# Fitting a minibinder to a minor tail protein

This site on the minor tail protein posed a mixed chemical problem. Its strands exposed hydrophobic side chains among serines, threonines and charged groups, with a proline-rich loop alongside. A binder had to cover the greasy patches without leaving buried polar groups unpaired.

Target sequence: MGASLYPPPTQGVETTSSGFTIADSTQFSLSSFSARRFNGVVSFQVFLSVLKTISAGSTAPYNLPDVTVGTLPAGWRPSMTQTAIFSTGYADGEADVRSDGTIVLRTTNTYSLRNATDGSGGVADNIILSCTFVQ

Starting binder, 87 residues: HDEEFLRRNAQAFVDPDRGRYLLLVRYVADRFSDEAEREARRLARRAARYFFEGELGLSTDRYTMRVRRFIDRDGRPALIVRFRLRR

Computed backbone of the complex, before any changes:
């Protein structure tokens, strides 16, 4: 279940792999989600596939449009907005993890999130996003 | 203390079924400089030893590392390091 959990849970650690909701299933698909919590500290990771290309902006600092990818399950959310890092292997960027549980991708500094549909073009990007915070 | 510092500044992605052993590190800098990049790389290597060697018993001798300068929407500088074990 939690192949993406790291480090392995210890005694007294709560875990979940359910309850993450994709904001727009035409834009993203959920490959996996896992989270753990100990003493009010939450660590989660989510793995998404990009279904439609999202282009970075053409004006400095070349941010993505704000893109909501999904929502953390209730009880697994921060009390205030956190900055998370994410990577697709092609792009690296920052996202907000908000107190209502929504996760918004903000900037990749020029790099698009890509989906190519033919066998000779680019490859569909997968997003790896994780965050650790105190509730 | 070292563990808390690494936890705040580094996130490990471990998916053995897909062969993915990845570390993402955000190093906040006052400004971009060669020194800031060296510190970001040093932090990433320390985090890799902690998460991969210490917790998984995996060698960190073979890896790739990418450091990118990153400017957020507020114009604040940071460095994002992607550290990947080579298998």
């Amino acid at each position: 279940m939690g192949a993406s959990l790291y480090p392995p849970p210890t005694q007294g650690v709560e875990t979940t792999s359910s309850g993450f909701t994709i904001a727009d299933s035409t834009q993203f698909s959920l490959s996996s989600f896992s989270a753990r919590r100990f003493n009010g500290v939450v660590s989660f990771q989510v793995f998404l596939s990009v279904l439609k290309t999202i282009s970075a902006g053409s004006t400095a600092p070349y941010n993505l449009p704000d893109v909501t990818v999904g929502t953390l399950p209730a009880g697994w959310r921060p009390s205030m907005t956190q900055t998370a890092i994410f990577s697709t292997g092609y792009a690296d960027g920052e996202a907000d993890v908000r107190s209502d549980g929504t996760i918004v991708l903000r900037t990749t500094n020029t790099y698009s999130l890509r989906n190519a549909t033919d066998g000779s073009g680019g490859v569909a990007d997968n997003i790896i996003l994780s965050c650790t915070f105190v509730q | 203390h070292d563990e808390e510092f690494l936890r705040r500044n580094a996130q490990a992605f471990v998916d053995p079924d897909r062969g993915r052993y990845l570390l993402l590190v955000r190093y906040v800098a006052d400004r971009f400089s060669d020194e800031a990049e060296r510190e970001a790389r040093r932090l990433a290597r320390r985090a890799a030893r902690y998460f991969f060697e210490g917790e998984l018993g995996l060698s960190t001798d073979r890896y790739t590392m990418r450091v990118r300068r990153f400017i957020d929407r507020d114009g604040r500088p940071a460095l994002i390091v992607r550290f990947r074990l080579r298998r």

No binder here was made or assayed, and all structures and effects on binding are computed predictions. Every mutation was in the binder, and each trial was compared with the working design, the best one up to that point.

## Trial 1: Phe13 to Ala

Phe13 to Ala was expected to help, and it entered the working design. In the binder's first strand, the ring had lain against target Gln45 and the stretch from Ile128 to Ser130, whereas alanine touched target Phe47. A small side chain may have let the strand settle more comfortably.

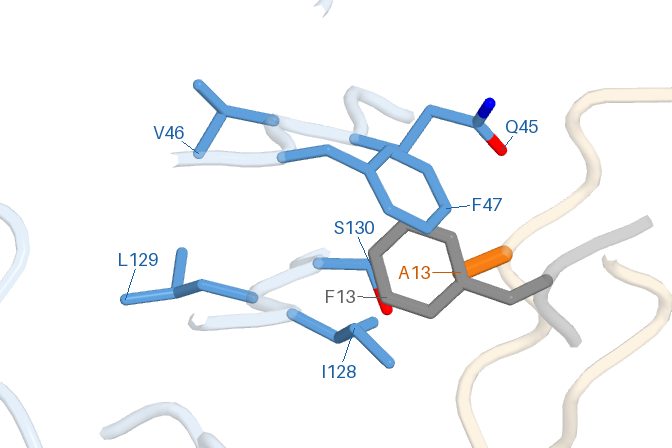
Phe13 to Ala, with the old side chain gray, the new one orange and target residues, including Gln45, Phe47 and Ile128, blue. Only one of the repeated predictions is pictured each time, with dashes for its possible hydrogen bonds; the text goes by what most predictions agree on, which may be fewer bonds.

## Trial 2: Glu3 to Arg, Phe70 to Ile

Together, Glu3 to Arg and Phe70 to Ile were expected to hurt badly. No reliable binding mode emerged. Glu3 had lacked a steady partner, while Phe70, in the third strand, had covered target Gly93, Glu94 and Thr107 to Asn109. Losing that cover could have mattered, but the charge reversal was not tested separately.

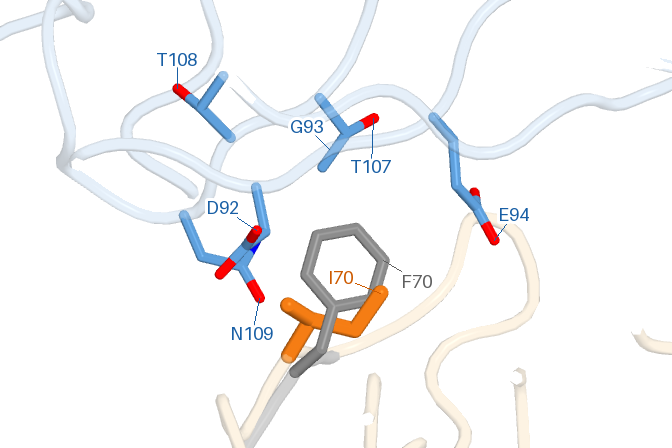
Phe70 to Ile, overlaid on the earlier pose, near target Glu94, Thr107 and Asn109.

## Trial 3: Gln11 to Ser

With Gln11 changed to Ser, the design was expected to be a much weaker binder. The first-strand glutamine had rested on target Ser130, and the variant could not be placed with confidence. That contact alone hardly explained so large an effect.

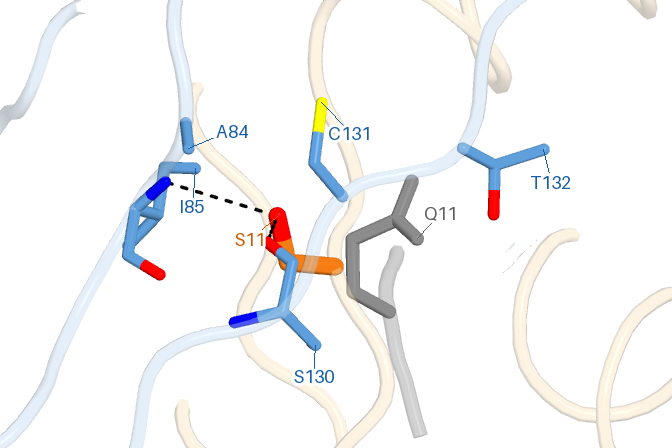
Gln11 to Ser beside target Ser130, Cys131 and Thr132.

## Trial 4: Ala13 to Val, Arg68 to Phe

Combining Ala13 to Val with Arg68 to Phe was expected to hurt severely. The complex became uncertain. Arg68, in the third strand, had made a salt bridge with target Asp92 and a hydrogen bond to the backbone of target Tyr90, and phenylalanine could supply neither. Valine's added bulk near target Phe47 may also have contributed.

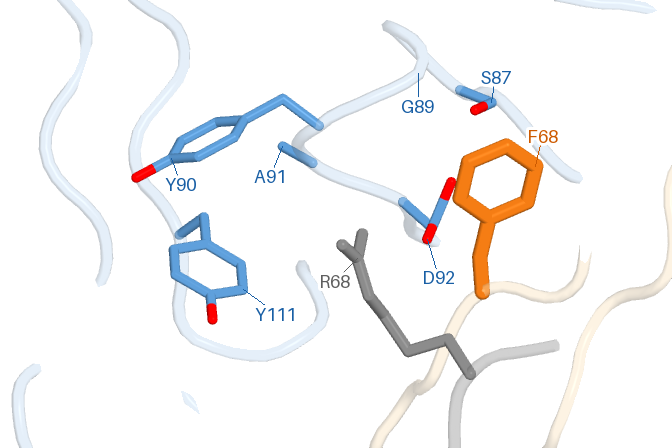
Arg68 to Phe among target Tyr90, Asp92 and Tyr111.

## Trial 5: Arg82 to Glu

A much weaker binder was expected from Arg82 to Glu. This fourth-strand arginine had hydrogen-bonded to target Ser87 and leaned on Gly89. No convincing complex remained, perhaps because a shorter, negative side chain suited poorly a face that also carried target Asp92.

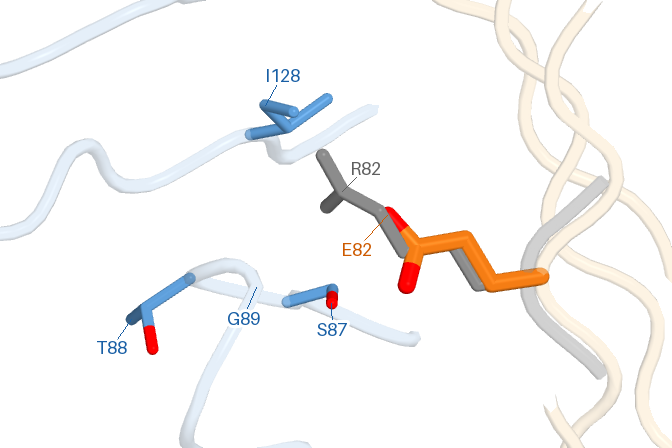
Arg82 to Glu, overlaid on the earlier pose, near target Ser87, Thr88 and Gly89.

## Trial 6: Ala13 to Leu, Arg18 to Gln, Ile71 to Gln

Ala13 to Leu, Arg18 to Gln and Ile71 to Gln were jointly expected to hurt a great deal. Ala13 had met target Phe47, loop residue Arg18 had only grazed target Ser31, and Ile71 had bonded through its backbone to target Asn109. Crowding at position 13 was plausible, but without a dependable pose the effects could not be separated.

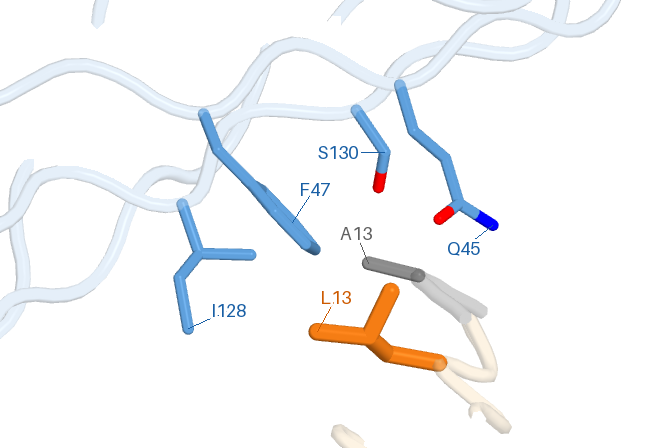
Ala13 to Leu near target Gln45, Phe47 and Ile128.

## Trial 7: Leu43 to Ala, Phe70 to Ile, Asp72 to Ser

The variant with Leu43 to Ala, Phe70 to Ile and Asp72 to Ser was expected to be a stronger binder, and all three were carried forward. Asp72, in the third strand, had sat close to the like charge of target Glu94, and serine replaced that repulsion with a hydrogen bond. Ile70 kept only the packing against Glu94, while helix position 43 had no steady contact before or after. Binder Arg66 and Arg82 also gained bonds to the backbone of target Thr88.

Charge relief was the most appealing explanation, though it was not isolated. The result also showed that Ile70, present in trial 2, was tolerable in different company.

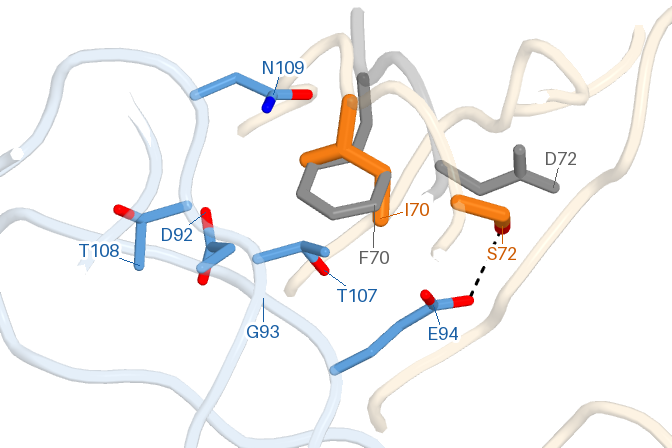
Phe70 to Ile and Asp72 to Ser near target Glu94, Thr107 and Asn109.

## Trial 8: Val14 to Ile, Glu55 to Leu, Arg66 to Gln

Val14 to Ile, Glu55 to Leu and Arg66 to Gln were expected to hurt greatly as a set. No trustworthy pose was found. Val14 had touched target Tyr6 and made a backbone bond to target Gln45, and Glu55 had brushed target Pro7. Arg66 seemed to have most to lose, since neutral glutamine could hardly replace both its salt bridge to target Asp92 and its hydrogen bonds along target Ser87 to Gly89.

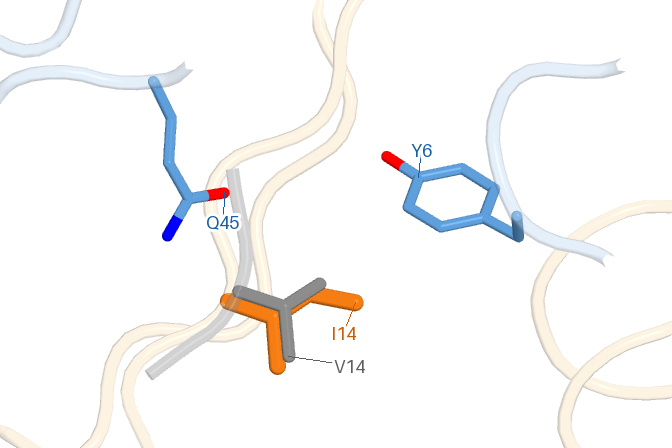
Val14 to Ile, overlaid on the earlier pose, beside target Tyr6 and Gln45.

## Trial 9: Arg68 to Ser

On its own, Arg68 to Ser was expected to give a far weaker binder. Serine hydrogen-bonded to target Asp92 but gave up arginine's reach to the target's Tyr90 backbone and Tyr111 ring. The binder shifted, and its Gln11 lost hold of target Ser130 to Thr132. The long side chain apparently helped position the whole sheet.

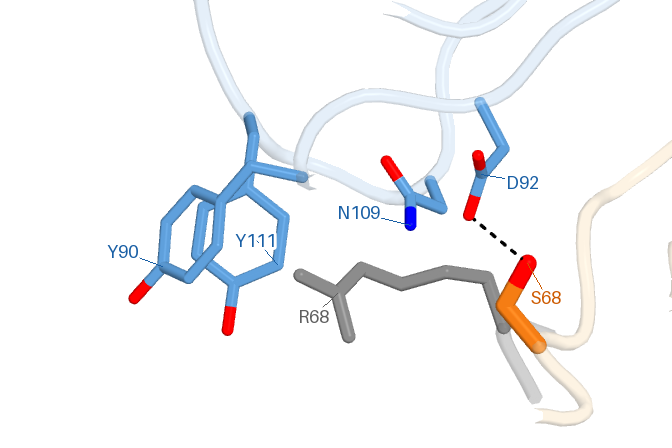
Arg68 to Ser near target Tyr90, Asp92 and Tyr111.

## Trial 10: Gln11 to Ile, Ala13 to Phe, Arg68 to Ser

Gln11 to Ile, Ala13 to Phe and Arg68 to Ser together were expected to hurt heavily. Isoleucine lost glutamine's hydrogen bonds to target Thr132, Phe13 met target Ile128 and Ser130 instead of Phe47, and Ser68 turned to target Asn109. The pose moved again. Since Ser68 had been costly alone, the other mutations could not be judged here.

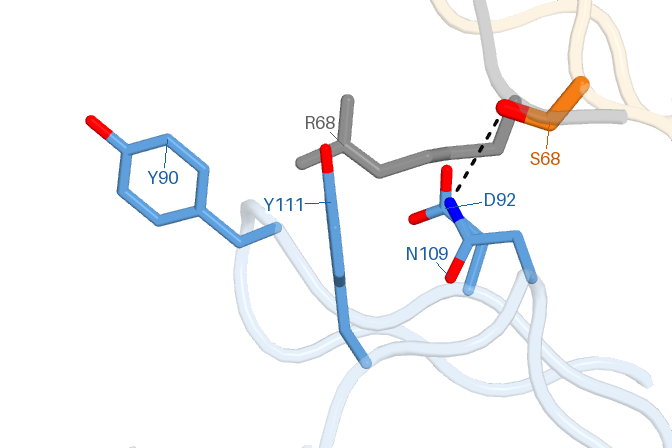
Arg68 to Ser near target Asp92, Asn109 and Tyr111.

## Trial 11: Glu3 to Met, Phe51 to Tyr, Arg69 to Lys

The design bearing Glu3 to Met, Phe51 to Tyr and Arg69 to Lys was expected to be a much weaker binder. Position 3 lost contact with target Met1, helix position 51 lost target Leu5, and position 69 still only skimmed target Asn109. The binder slid, breaking the bonds from its Gln11 to target Thr132 and its Arg66 to target Ser87. Tyrosine's hydroxyl may have disturbed a nonpolar contact, but the cause remained unclear.

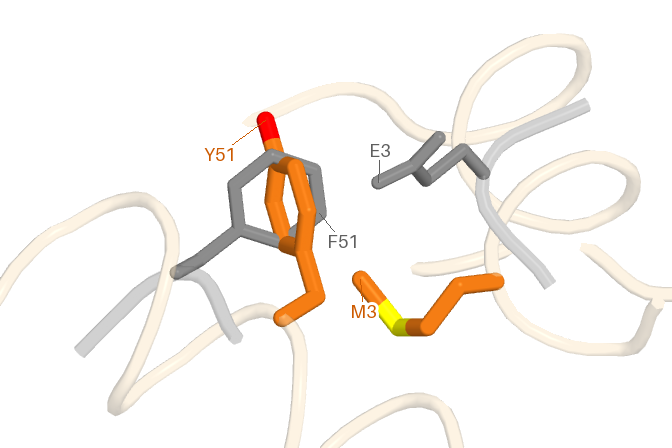
Glu3 to Met and Phe51 to Tyr, with the old binder overlaid on the new pose and no target residue close enough to draw.

## Trial 12: Ala13 to Phe

Changing Ala13 back to Phe was expected to hurt markedly. The ring touched target Gln45 and Ile128 as well as Phe47, yet binder Arg66 lost its hydrogen bonds along target Ser87 to Gly89. As in trial 1, alanine came out ahead, suggesting that bulk here bought local packing at the expense of the wider fit.

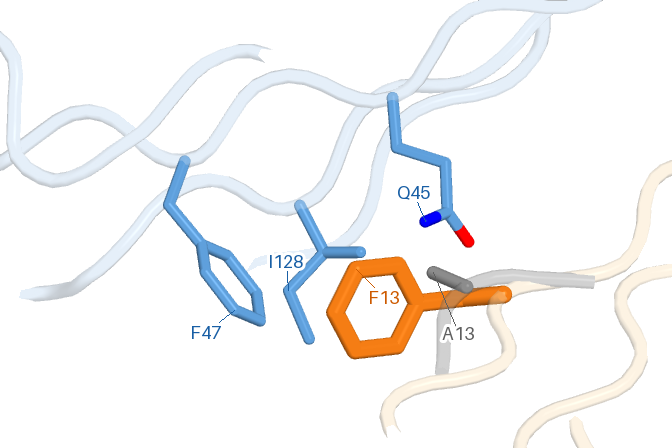
Ala13 to Phe against target Gln45, Phe47 and Ile128.

## Trial 13: Glu55 to Met

Glu55 to Met was expected to leave a much weaker binder. The helix glutamate had only just reached target Pro7, methionine found no steady partner, and binder Leu24 lost contact with target Phe86. These modest changes did not account for the size of the effect.

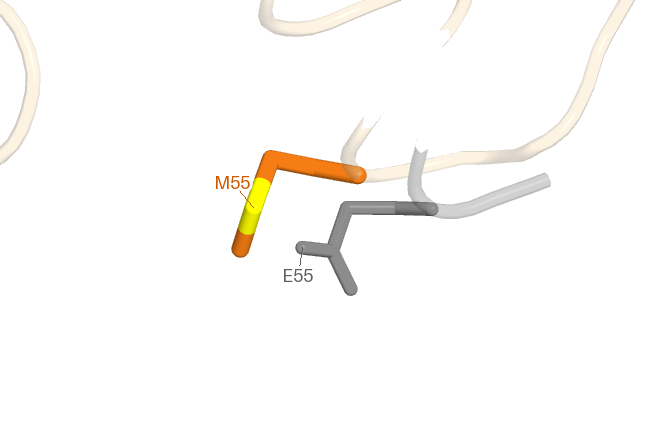
Glu55 to Met, with the old binder overlaid on the new pose and no target residue close enough to draw.

## Trial 14: Asn9 to Asp, Gln11 to Ser

Paired, Asn9 to Asp and Gln11 to Ser were expected to help, and both joined the working design. Position 9 stayed marginal, with Asp9 grazing target Leu5 and Thr83 as well as Ile85. Gln11 had bonded to target Thr132, whereas Ser11 bonded to the target's Ser130 side chain and the backbone of Ser130 and Cys131. Binder Ala10 gained a backbone bond to target Thr132, although Ala12 lost one to target Ser130.

The first strand seemed to have found a better fit. Because Ser11 alone had fared badly in trial 3, its value probably depended on Asp9 or the trial 7 mutations.

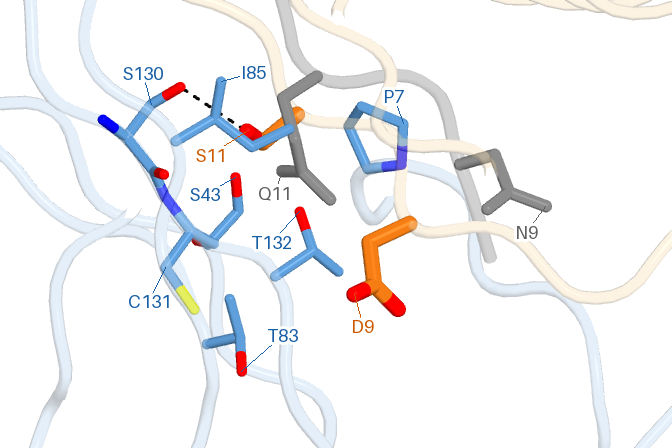
Gln11 to Ser and Asn9 to Asp near target Ile85, Ser130, Cys131 and Thr132.

## Trial 15: Ala12 to Ser, Ala13 to Val

Ala12 to Ser with Ala13 to Val was expected to hurt substantially. Ser12 kept only light touches on target Gln45 and Ser130, and Val13 met target Ile128 in place of Phe47. The bonds from binder Ala10 to target Thr132 and binder Ser11 to target Cys131 disappeared, so either larger side chain may have unseated the strand.

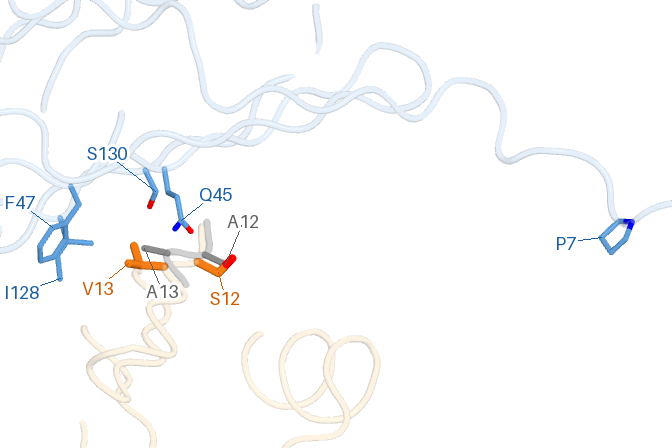
Ala13 to Val and Ala12 to Ser near target Gln45, Phe47, Ile128 and Ser130.

## Trial 16: Ile71 to Lys

Ile71 to Lys was expected to produce a far weaker binder. The third-strand isoleucine had rested on target Pro61, and with lysine the placement became unreliable. A flexible, charged side chain was presumably a poor partner for the nonpolar proline ring.

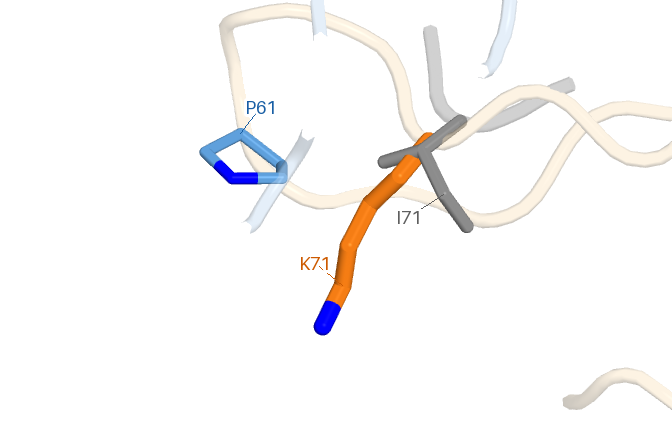
Ile71 to Lys beside target Pro61.

## Trial 17: Asp15 to Glu, Ala47 to Arg

Asp15 to Glu and Ala47 to Arg, made together, were expected to hurt considerably. Glu15 stayed against target Phe47 and added a hydrogen bond to target Ser32. In the helix, Arg47 lost alanine's contact with target Tyr6, perhaps being too large for that spot. Binder Ala10 and Ser11 also lost their bonds to target Thr132 and Cys131, respectively.

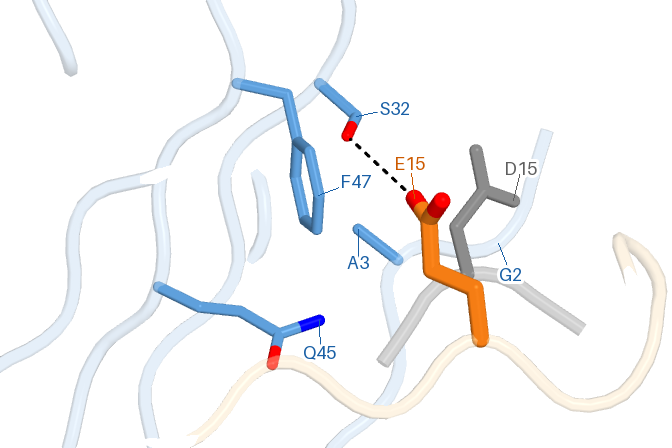
Asp15 to Glu near target Ser32, Gln45 and Phe47.

## Trial 18: Ile71 to Leu

With Ile71 to Leu, a weaker binder was expected. Leucine kept the contact with target Pro61 and added a backbone bond to target Asn109, but binder Ala10 lost its bond to target Thr132. The penalty was milder than with lysine, suggesting that nonpolar character mattered and that isoleucine's strand-favoring branched shape added something more.

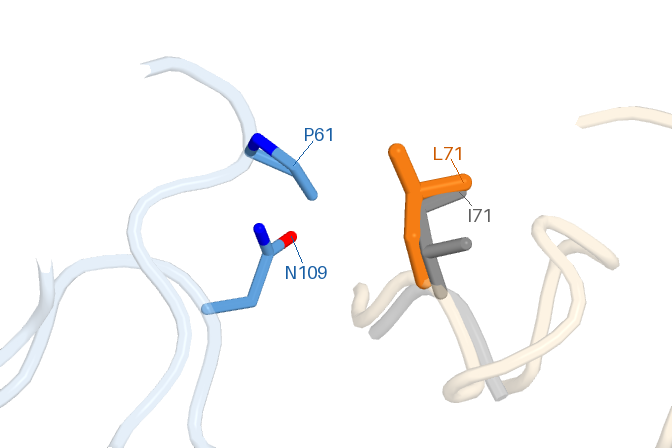
Ile71 to Leu near target Pro61 and Asn109.

## Trial 19: Phe5 to Tyr, Arg82 to Gln

Phe5 to Tyr plus Arg82 to Gln was expected to hurt. Loop position 5 had no steady contact either way. Gln82 retained the hydrogen bond to target Ser87 but not the one to the Thr88 backbone, and binder Ala10 again let go of target Thr132. Read with trial 5, this hinted that arginine's reach and charge were both useful.

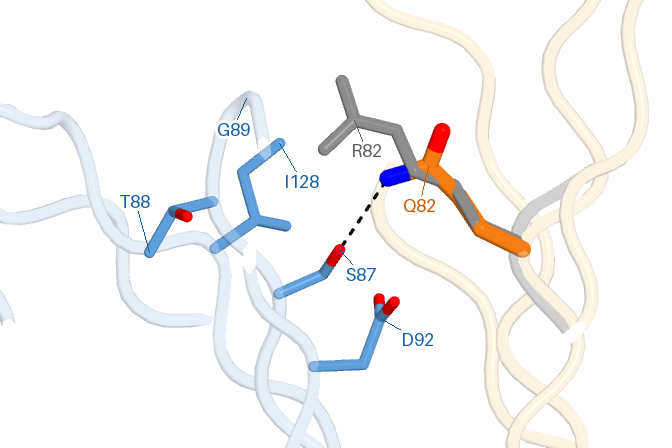
Arg82 to Gln near target Ser87, Thr88 and Asp92.

## What this target wants from a binder

The best design came from trial 14 and carried Asn9 to Asp, Gln11 to Ser, Phe13 to Ala, Leu43 to Ala, Phe70 to Ile and Asp72 to Ser. It was expected to be a much stronger binder than the start, with a confidently modelled interface.

Final sequence: HDEEFLRRDASAAVDPDRGRYLLLVRYVADRFSDEAEREARRAARRAARYFFEGELGLSTDRYTMRVRRIISRDGRPALIVRFRLRR

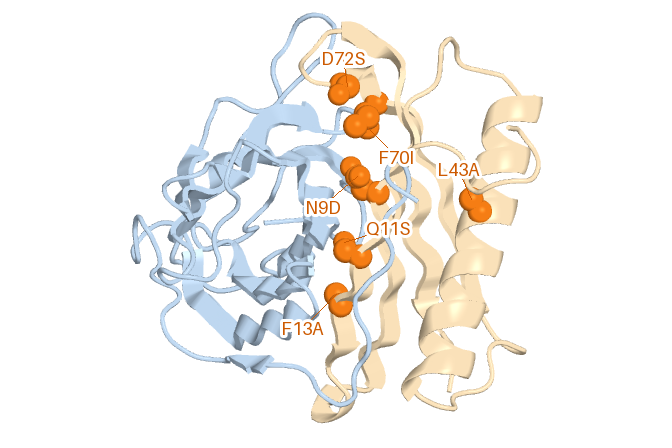
The final complex, with the target pale blue, the binder pale orange and side chains that differ from the start as orange spheres.

The predictions favored a closely fitted first strand, with binder Ala13 against target Phe47 and backbone bonds from binder Ala10 and Val14 to target Thr132 and Gln45. Ser11 suited target Ser130 and Cys131, but only in the later background. Every variant that enlarged Ala13 fared worse.

Across the sheet, they favored long, positive side chains at binder positions 66, 68 and 82, serving target Asp92 and the polar groups from Ser87 to Tyr90. Beside target Glu94, neutral Ser72 appeared preferable to an acid. Nonpolar contacts came from binder Ile71 on target Pro61, binder Ala47 on target Tyr6, and the unmutated binder Leu22, Leu24 and Ile80 over target Ile128 and Ile85.

The changes to avoid, by these predictions, were bulk at position 13, shortening or reversing the charge of those arginines, lysine at position 71 and, for reasons the contacts left open, methionine in place of Glu55.